User: The target is the endoribonuclease YbeY from Clostridiaceae: MNFIEIENRQNKLDLKNEHLDLIKKTIETVLEYEKFNNPCEVNVIITDNEEIREINRQFRGIDKETDVLSFPQLEYDEGYEEEGEIEIGIEDINPESGCVVLGDMVLSLEKALEQSNEYGHSFEREIAFLVVHSMLHLLGYDHENEEDKKIMRYKEEEILNKIGLPR

The starting design is an 84-residue minibinder: EEDDDDAARRRLRKALRILDRFELFLFLARKDGEDPEAVWDRFRFFIPGMSDDMRRRIREAIDNDPGFPDLRRFYEEEIRREER

Structure prediction before any mutation:
Amino acid sequence: MNFIEIENRQNKLDLKNEHLDLIKKTIETVLEYEKFNNPCEVNVIITDNEEIREINRQFRGIDKETDVLSFPQLEYDEGYEEEGEIEIGIEDINPESGCVVLGDMVLSLEKALEQSNEYGHSFEREIAFLVVHSMLHLLGYDHENEEDKKIMRYKEEEILNKIGLPR
Amino acid sequence: EEDDDDAARRRLRKALRILDRFELFLFLARKDGEDPEAVWDRFRFFIPGMSDDMRRRIREAIDNDPGFPDLRRFYEEEIRREER
Repeated sequence: MNFIEIENRQNKLDLKNEHLDLIKKTIETVLEYEKFNNPCEVNVIITDNEEIREINRQFRGIDKETDVLSFPQLEYDEGYEEEGEIEIGIEDINPESGCVVLGDMVLSLEKALEQSNEYGHSFEREIAFLVVHSMLHLLGYDHENEEDKKIMRYKEEEILNKIGLPR
Repeated sequence: EEDDDDAARRRLRKALRILDRFELFLFLARKDGEDPEAVWDRFRFFIPGMSDDMRRRIREAIDNDPGFPDLRRFYEEEIRREER
């Protein structure tokens, strides 16, 4: 069983139970889509624009707001492959839960709302998109070049379709 | 040899990812006014298996990297407490 912890650190916007359920469902859908079969641990930190700016400055050297920051714990060469082709060591497993620690995501709920308005889709779709995007980073994908960007964009849209949030 | 150095570098990178996560949680705990020992209790299981050589390499990385200020503060406080 996956261990998904969500910590709400902001009070600027309502984070409803539907949003918590959506985040958990989205994370599980990404894992199913990528065929990651180990029980895994993911920590989700929901924050605001001010706090994520502080984290971005401290951990990335960029003093700007952003939408999501990812803190991956697994090391990949080329992104995630099927479980049987990656070595998960004992140092990757939380001995209390028996779960593989994928890492943490820090998501600004304010930025999610701003971006949903800018892009013209629902707040819920934007939350799910950022969760998918961050989960793919936790699974070792990046977007440093155009080919990687295409791969990530394709996977993001497929996963959003599976959770009923297309477009 | 070369293979041993590569394995040590991989283990160091993994250890630094664990410490990066620990630093994030220490940063957040400081903002909340929480006791950093509570954060340590969540991470102590990932650290105890390190060799003395790896502990030394990690300490050098923390001391030379401005990205671990809360971890450096925590580590210095733990040393002082043990000396007392």

How does it sit?

Model: Mainly through its first helix. Binder R13, K14 and R21 form salt bridges with target E75, D92 and the E41/D104 pair, respectively. Further along, binder L24 and F27 cover a hydrophobic patch around target I55 and F59, while binder K31 and D32 pair with target E54 and R9. All structures and outcomes here are computed predictions, untested by experiment.

User: Take that as the reference. I claim the K14->R, F45->L variant binds better. Agree or disagree?

Model: Disagree; it's predicted to be about equal. R14 bridges target E91 and D92 but gives up lysine's hydrogen bond to the target Q73 backbone, plausibly an even trade. In a binder loop, L45 rests against target P95. The reference stays.

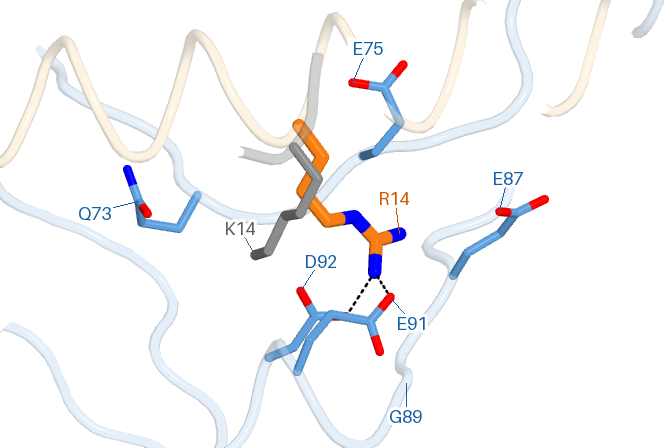
K14->R near target Q73, E91 and D92, with the old side chain gray, the new one orange and target residues blue. These views use one predicted model apiece and draw its polar contacts as dashes; the text goes by what most predictions agree on, which may be fewer bonds.

User: Pick the word for binding with K14->R and L28->F: stronger or weaker?

Model: Neither; it's modelled as about equal. F28 keeps leucine's contact with target R9 and also reaches target I45, E51 and I55. Neighboring binder F27 and K31 lose some packing, which may offset that.

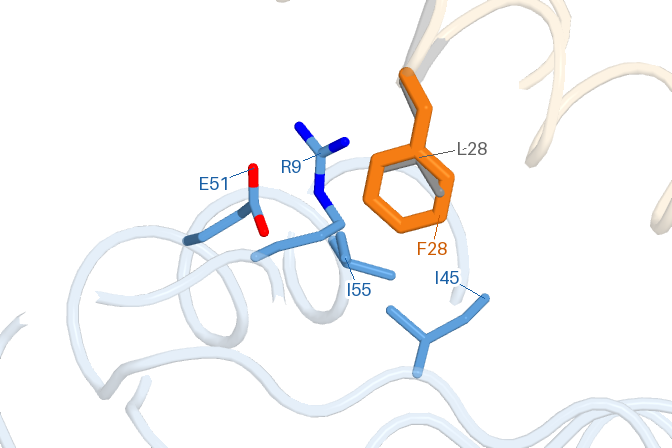
L28->F among target R9, I45, E51 and I55.

User: Tighter or looser after R13->H and L24->I?

Model: Looser, by prediction. H13 makes a hydrogen bond to target E75 in place of a salt bridge, and beta-branched I24 loses target I55, as does binder F27. Either replacement could be responsible.

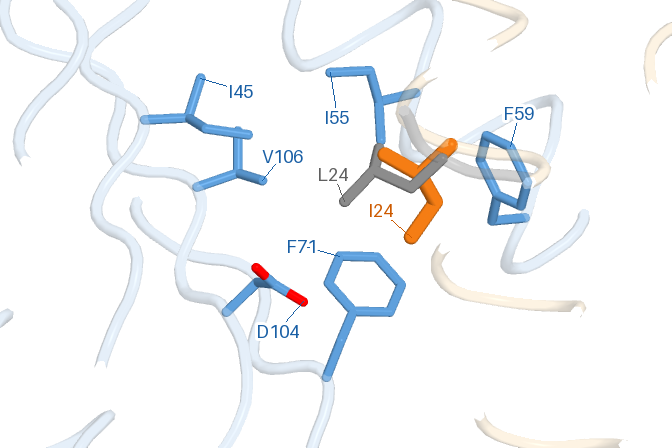
L24->I beside target I55, F59 and F71.

User: What happens if we go with R21->W and F45->Y?

Model: Predicted binding gets weaker. W21 lies against target Q73 and V101 and hydrogen-bonds to target D104, but arginine's salt bridges disappear. Y45 finds no lasting contact. A bulky, neutral ring may suit the acidic site around position 21 poorly.

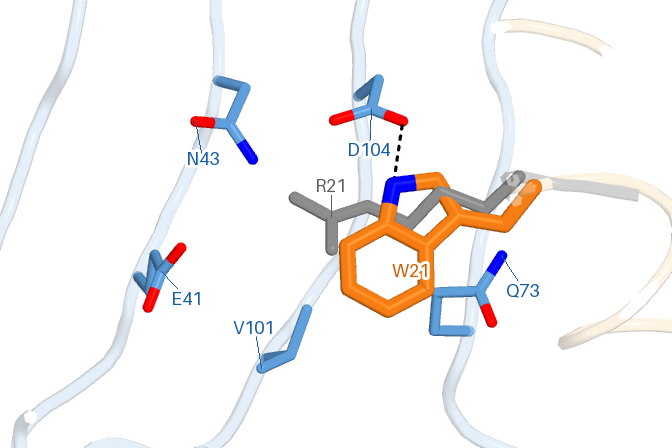
R21->W near target E41, Q73, V101 and D104.

User: Evaluate the effect of R21->G and L24->M on affinity.

Model: There's no discernible effect on computed affinity. Glycine gives up the salt bridges, while flexible M24 trades target I55 for I45 and V106. The new packing may compensate, or those bridges may be dispensable.

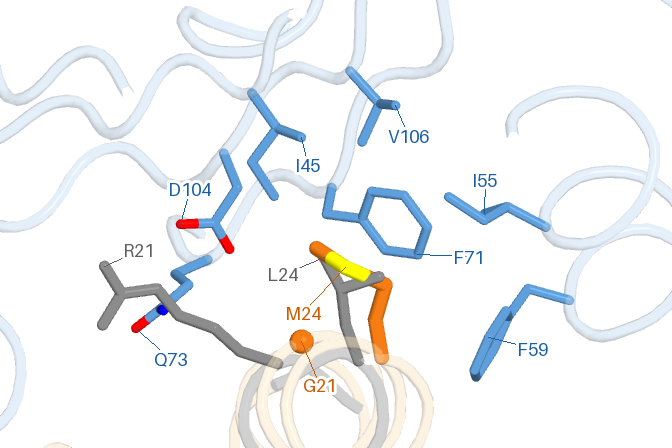
L24->M and R21->G with target I45, F59, F71, D104 and V106.

User: Would swapping the reference for the R21->K, K31->P variant improve our hit?

Model: No, it's a large predicted setback. K21 still pairs with target D104, though no longer with E41. P31 loses target E51 and E54, and binder D32 loses its bridge to target R9. Proline lacks the backbone hydrogen a helix relies on, so it may distort this end of the first helix.

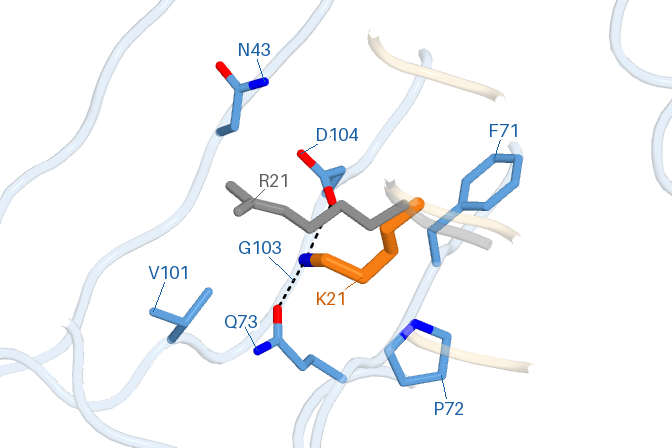
R21->K near target Q73 and D104.

User: I claim the I18->K, D20->A variant beats the reference. Agree or disagree?

Model: Agree, it's predicted to bind better. Where I18 only grazes the target, K18 bridges target D92 and hydrogen-bonds to the backbone of target E91. Position 20 stays at the fringe of target F59 and F71, and the binder settles differently. Both replacements make the helix more positive, which probably suits this acidic surface, though their shares can't be separated. This becomes the reference.

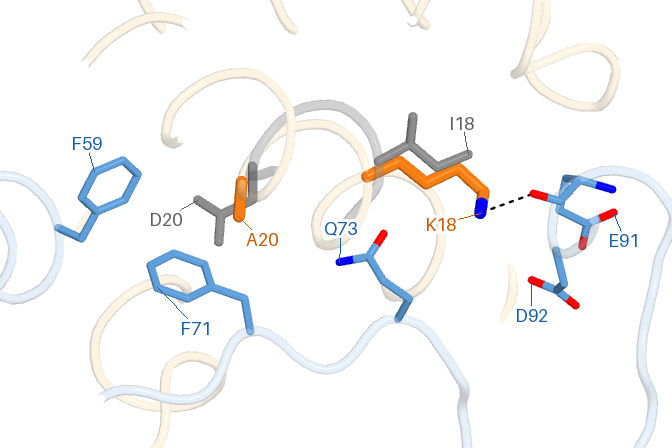
I18->K and D20->A with target F59, F71, E91 and D92.

User: Stronger or weaker with F46->L and R81->L?

Model: Neither; expected binding is about equal. Loop residue L46 only brushes target N94 and V101. In the fourth helix, L81 removes a like-charge encounter with target R60 but also the packing against it, and the binder moves without net benefit.

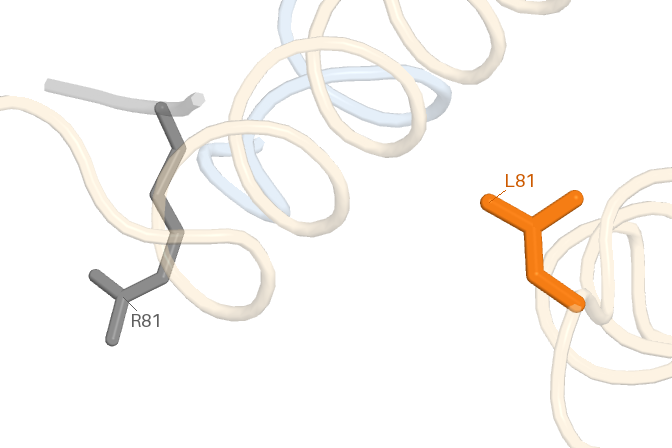
R81->L, with the old binder laid onto the new pose.

User: Tighter or looser after R17->V and E83->I?

Model: Neither, really, in the model. V17 keeps the backbone hydrogen bond and packing with target Q73 but loses target L74 and E75. As the binder repositions, residue 83 leaves target H143 and K149 for F59, R60 and F71, where isoleucine's hydrophobic contact may make up the difference.

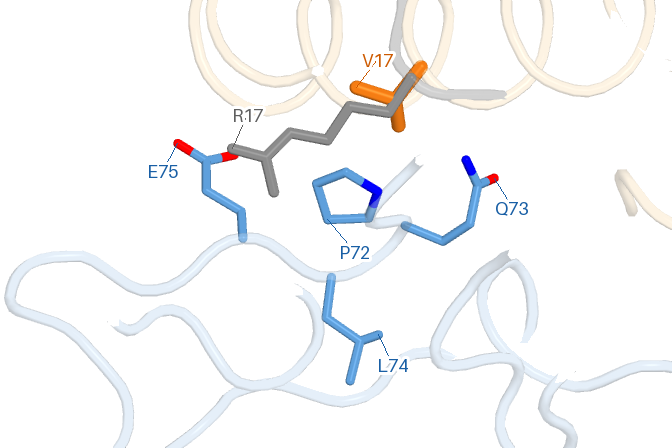
R17->V beside target P72, Q73, L74 and E75.

User: What happens with R21->Q and R80->E?

Model: Predicted binding is roughly unchanged. Q21 holds target D104 through a hydrogen bond, suggesting that a neutral polar side chain can serve here. E80 loses arginine's contacts with target S70 and H137, while binder R10 gains a bridge to target D77 in an altered pose.

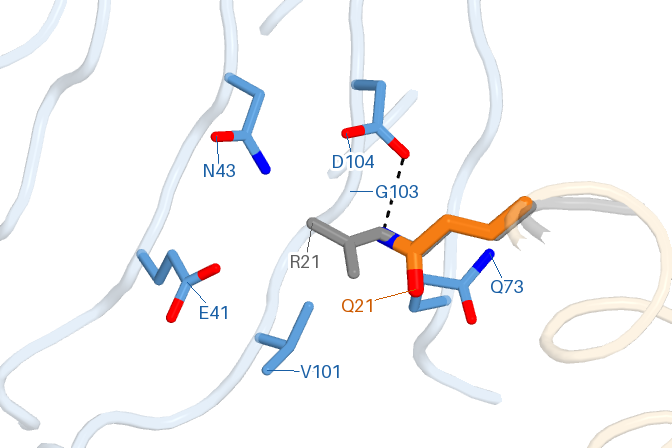
R21->Q near target E41, Q73 and D104.

User: Evaluate how R21->K and E23->D affect affinity.

Model: Modelled affinity shows no discernible change. K21 retains the bridge to target D104, and the shorter D23 still reaches target F59. Since lysine is tolerated here, K31->P is the likelier cause of the earlier large setback.

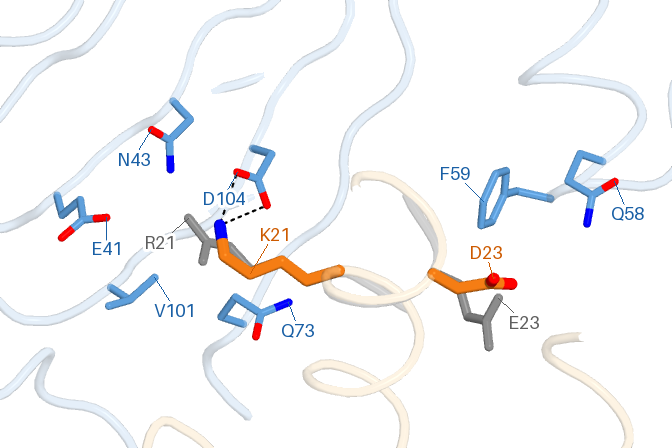
R21->K and E23->D with target E41, F59, Q73 and D104.

User: Would the R21->F, E78->S variant be an improvement on the reference?

Model: No, it's a predicted setback. F21 lies against target Q73 and D104 with no polar group to offer them, and S78 gives up only a marginal contact. The binder shifts, and its R17 and L24 lose some packing. As with tryptophan, an aromatic at 21 looks unfavorable, though neither is tried alone.

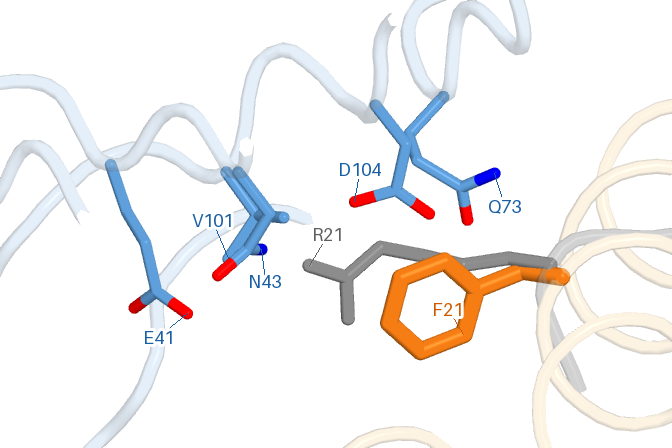
R21->F near target E41, Q73 and D104.

User: I claim R9->V with R44->G makes a better binder. Agree or disagree?

Model: Agree, predicted binding improves. Neither binder position touches the target steadily before or after, so their own contacts don't explain it. The binder resettles: its F27 gains target F59, its R42 bridges target E5, and its G67 backbone hydrogen-bonds to target Q58, while its L24 leaves target V106. Glycine in the loop might permit that adjustment, but valine in the first helix could also contribute. This becomes the reference.

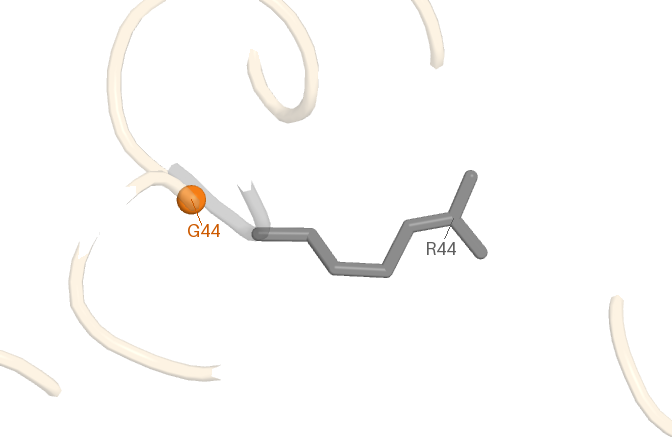
R44->G in a binder loop.

User: Stronger or weaker with F27->M and F43->K?

Model: Weaker, by prediction. M27 keeps target E54 and I55 but loses the aromatic contact with target F59. K43, in the second helix, gains a bridge to target E5, yet the pose changes and binder K18 loses its bridge to target D92. Removing either ring could be the cause.

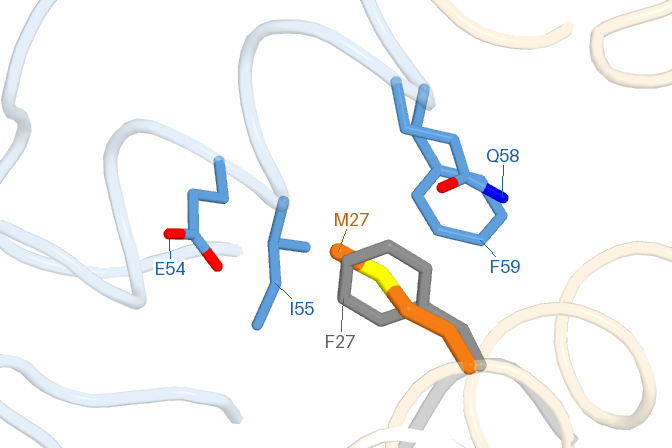
F27->M beside target E54, I55, Q58 and F59.

User: Tighter or looser after R17->G and F27->T?

Model: Looser, the model says. G17 keeps only the backbone hydrogen bond to target Q73, and glycine tends to destabilize helices. Small, polar T27 hydrogen-bonds to target Q58 but no longer covers target E54, I55 and F59. Both losses may matter.

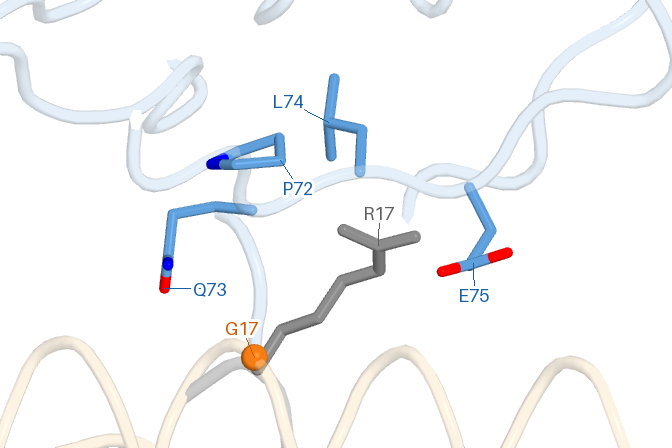
R17->G beside target P72, Q73 and E75.

User: What happens if we go with F25->M and L28->F?

Model: Computed binding weakens. M25 hardly reaches target I45 and D104, which phenylalanine covers. F28 again broadens its contacts, but the binder shifts and its F27 loses target F59. L28->F is tolerated in an earlier variant, so suspicion leans toward F25->M, although the backgrounds differ.

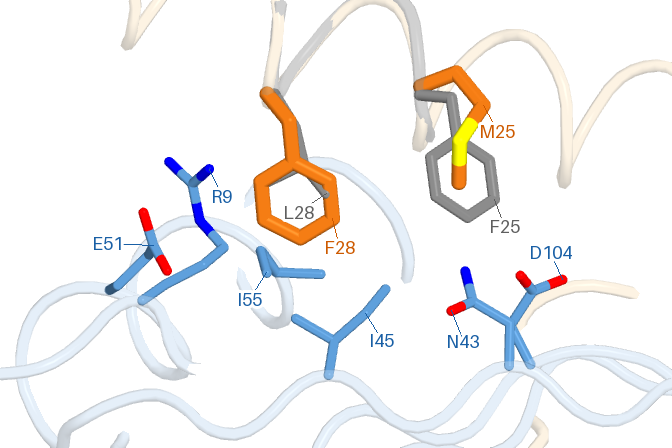
L28->F and F25->M with target R9, I45, E51, I55 and D104.

User: Which design comes out best overall?

Model: The one carrying R9->V, I18->K, D20->A and R44->G: EEDDDDAAVRRLRKALRKLARFELFLFLARKDGEDPEAVWDRFGFFIPGMSDDMRRRIREAIDNDPGFPDLRRFYEEEIRREER

It is predicted to bind far better than the start, and its interface is modelled with confidence.

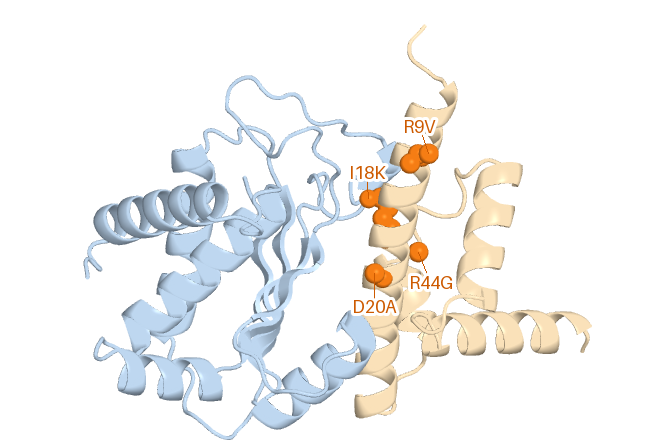
The final complex, with the target pale blue, the binder pale orange and side chains that differ from the start as orange spheres.

User: So what does this target want from a binder?

Model: The predictions favor a helix with a basic stretch followed by a hydrophobic one. Binder R10, R13, K14, R17 and K18 supply long, positive side chains to target E75, E87, E91 and D92. At binder position 21, arginine, lysine or glutamine suits target D104, and even glycine is tolerated alongside M24.

The target patch of I45, I55, F59 and F71 favors leucine or methionine at binder position 24 and phenylalanines at 25 and 27. Beyond it, binder K31 pairs with target E51 and E54, and binder D32 with target R9. Positions away from the interface can matter too, perhaps by adjusting the pose.

The predictions argue against aromatics at 21, giving up the rings at 25 and 27, and especially proline at 31. Because the replacements all come in pairs, each of these preferences remains an inference.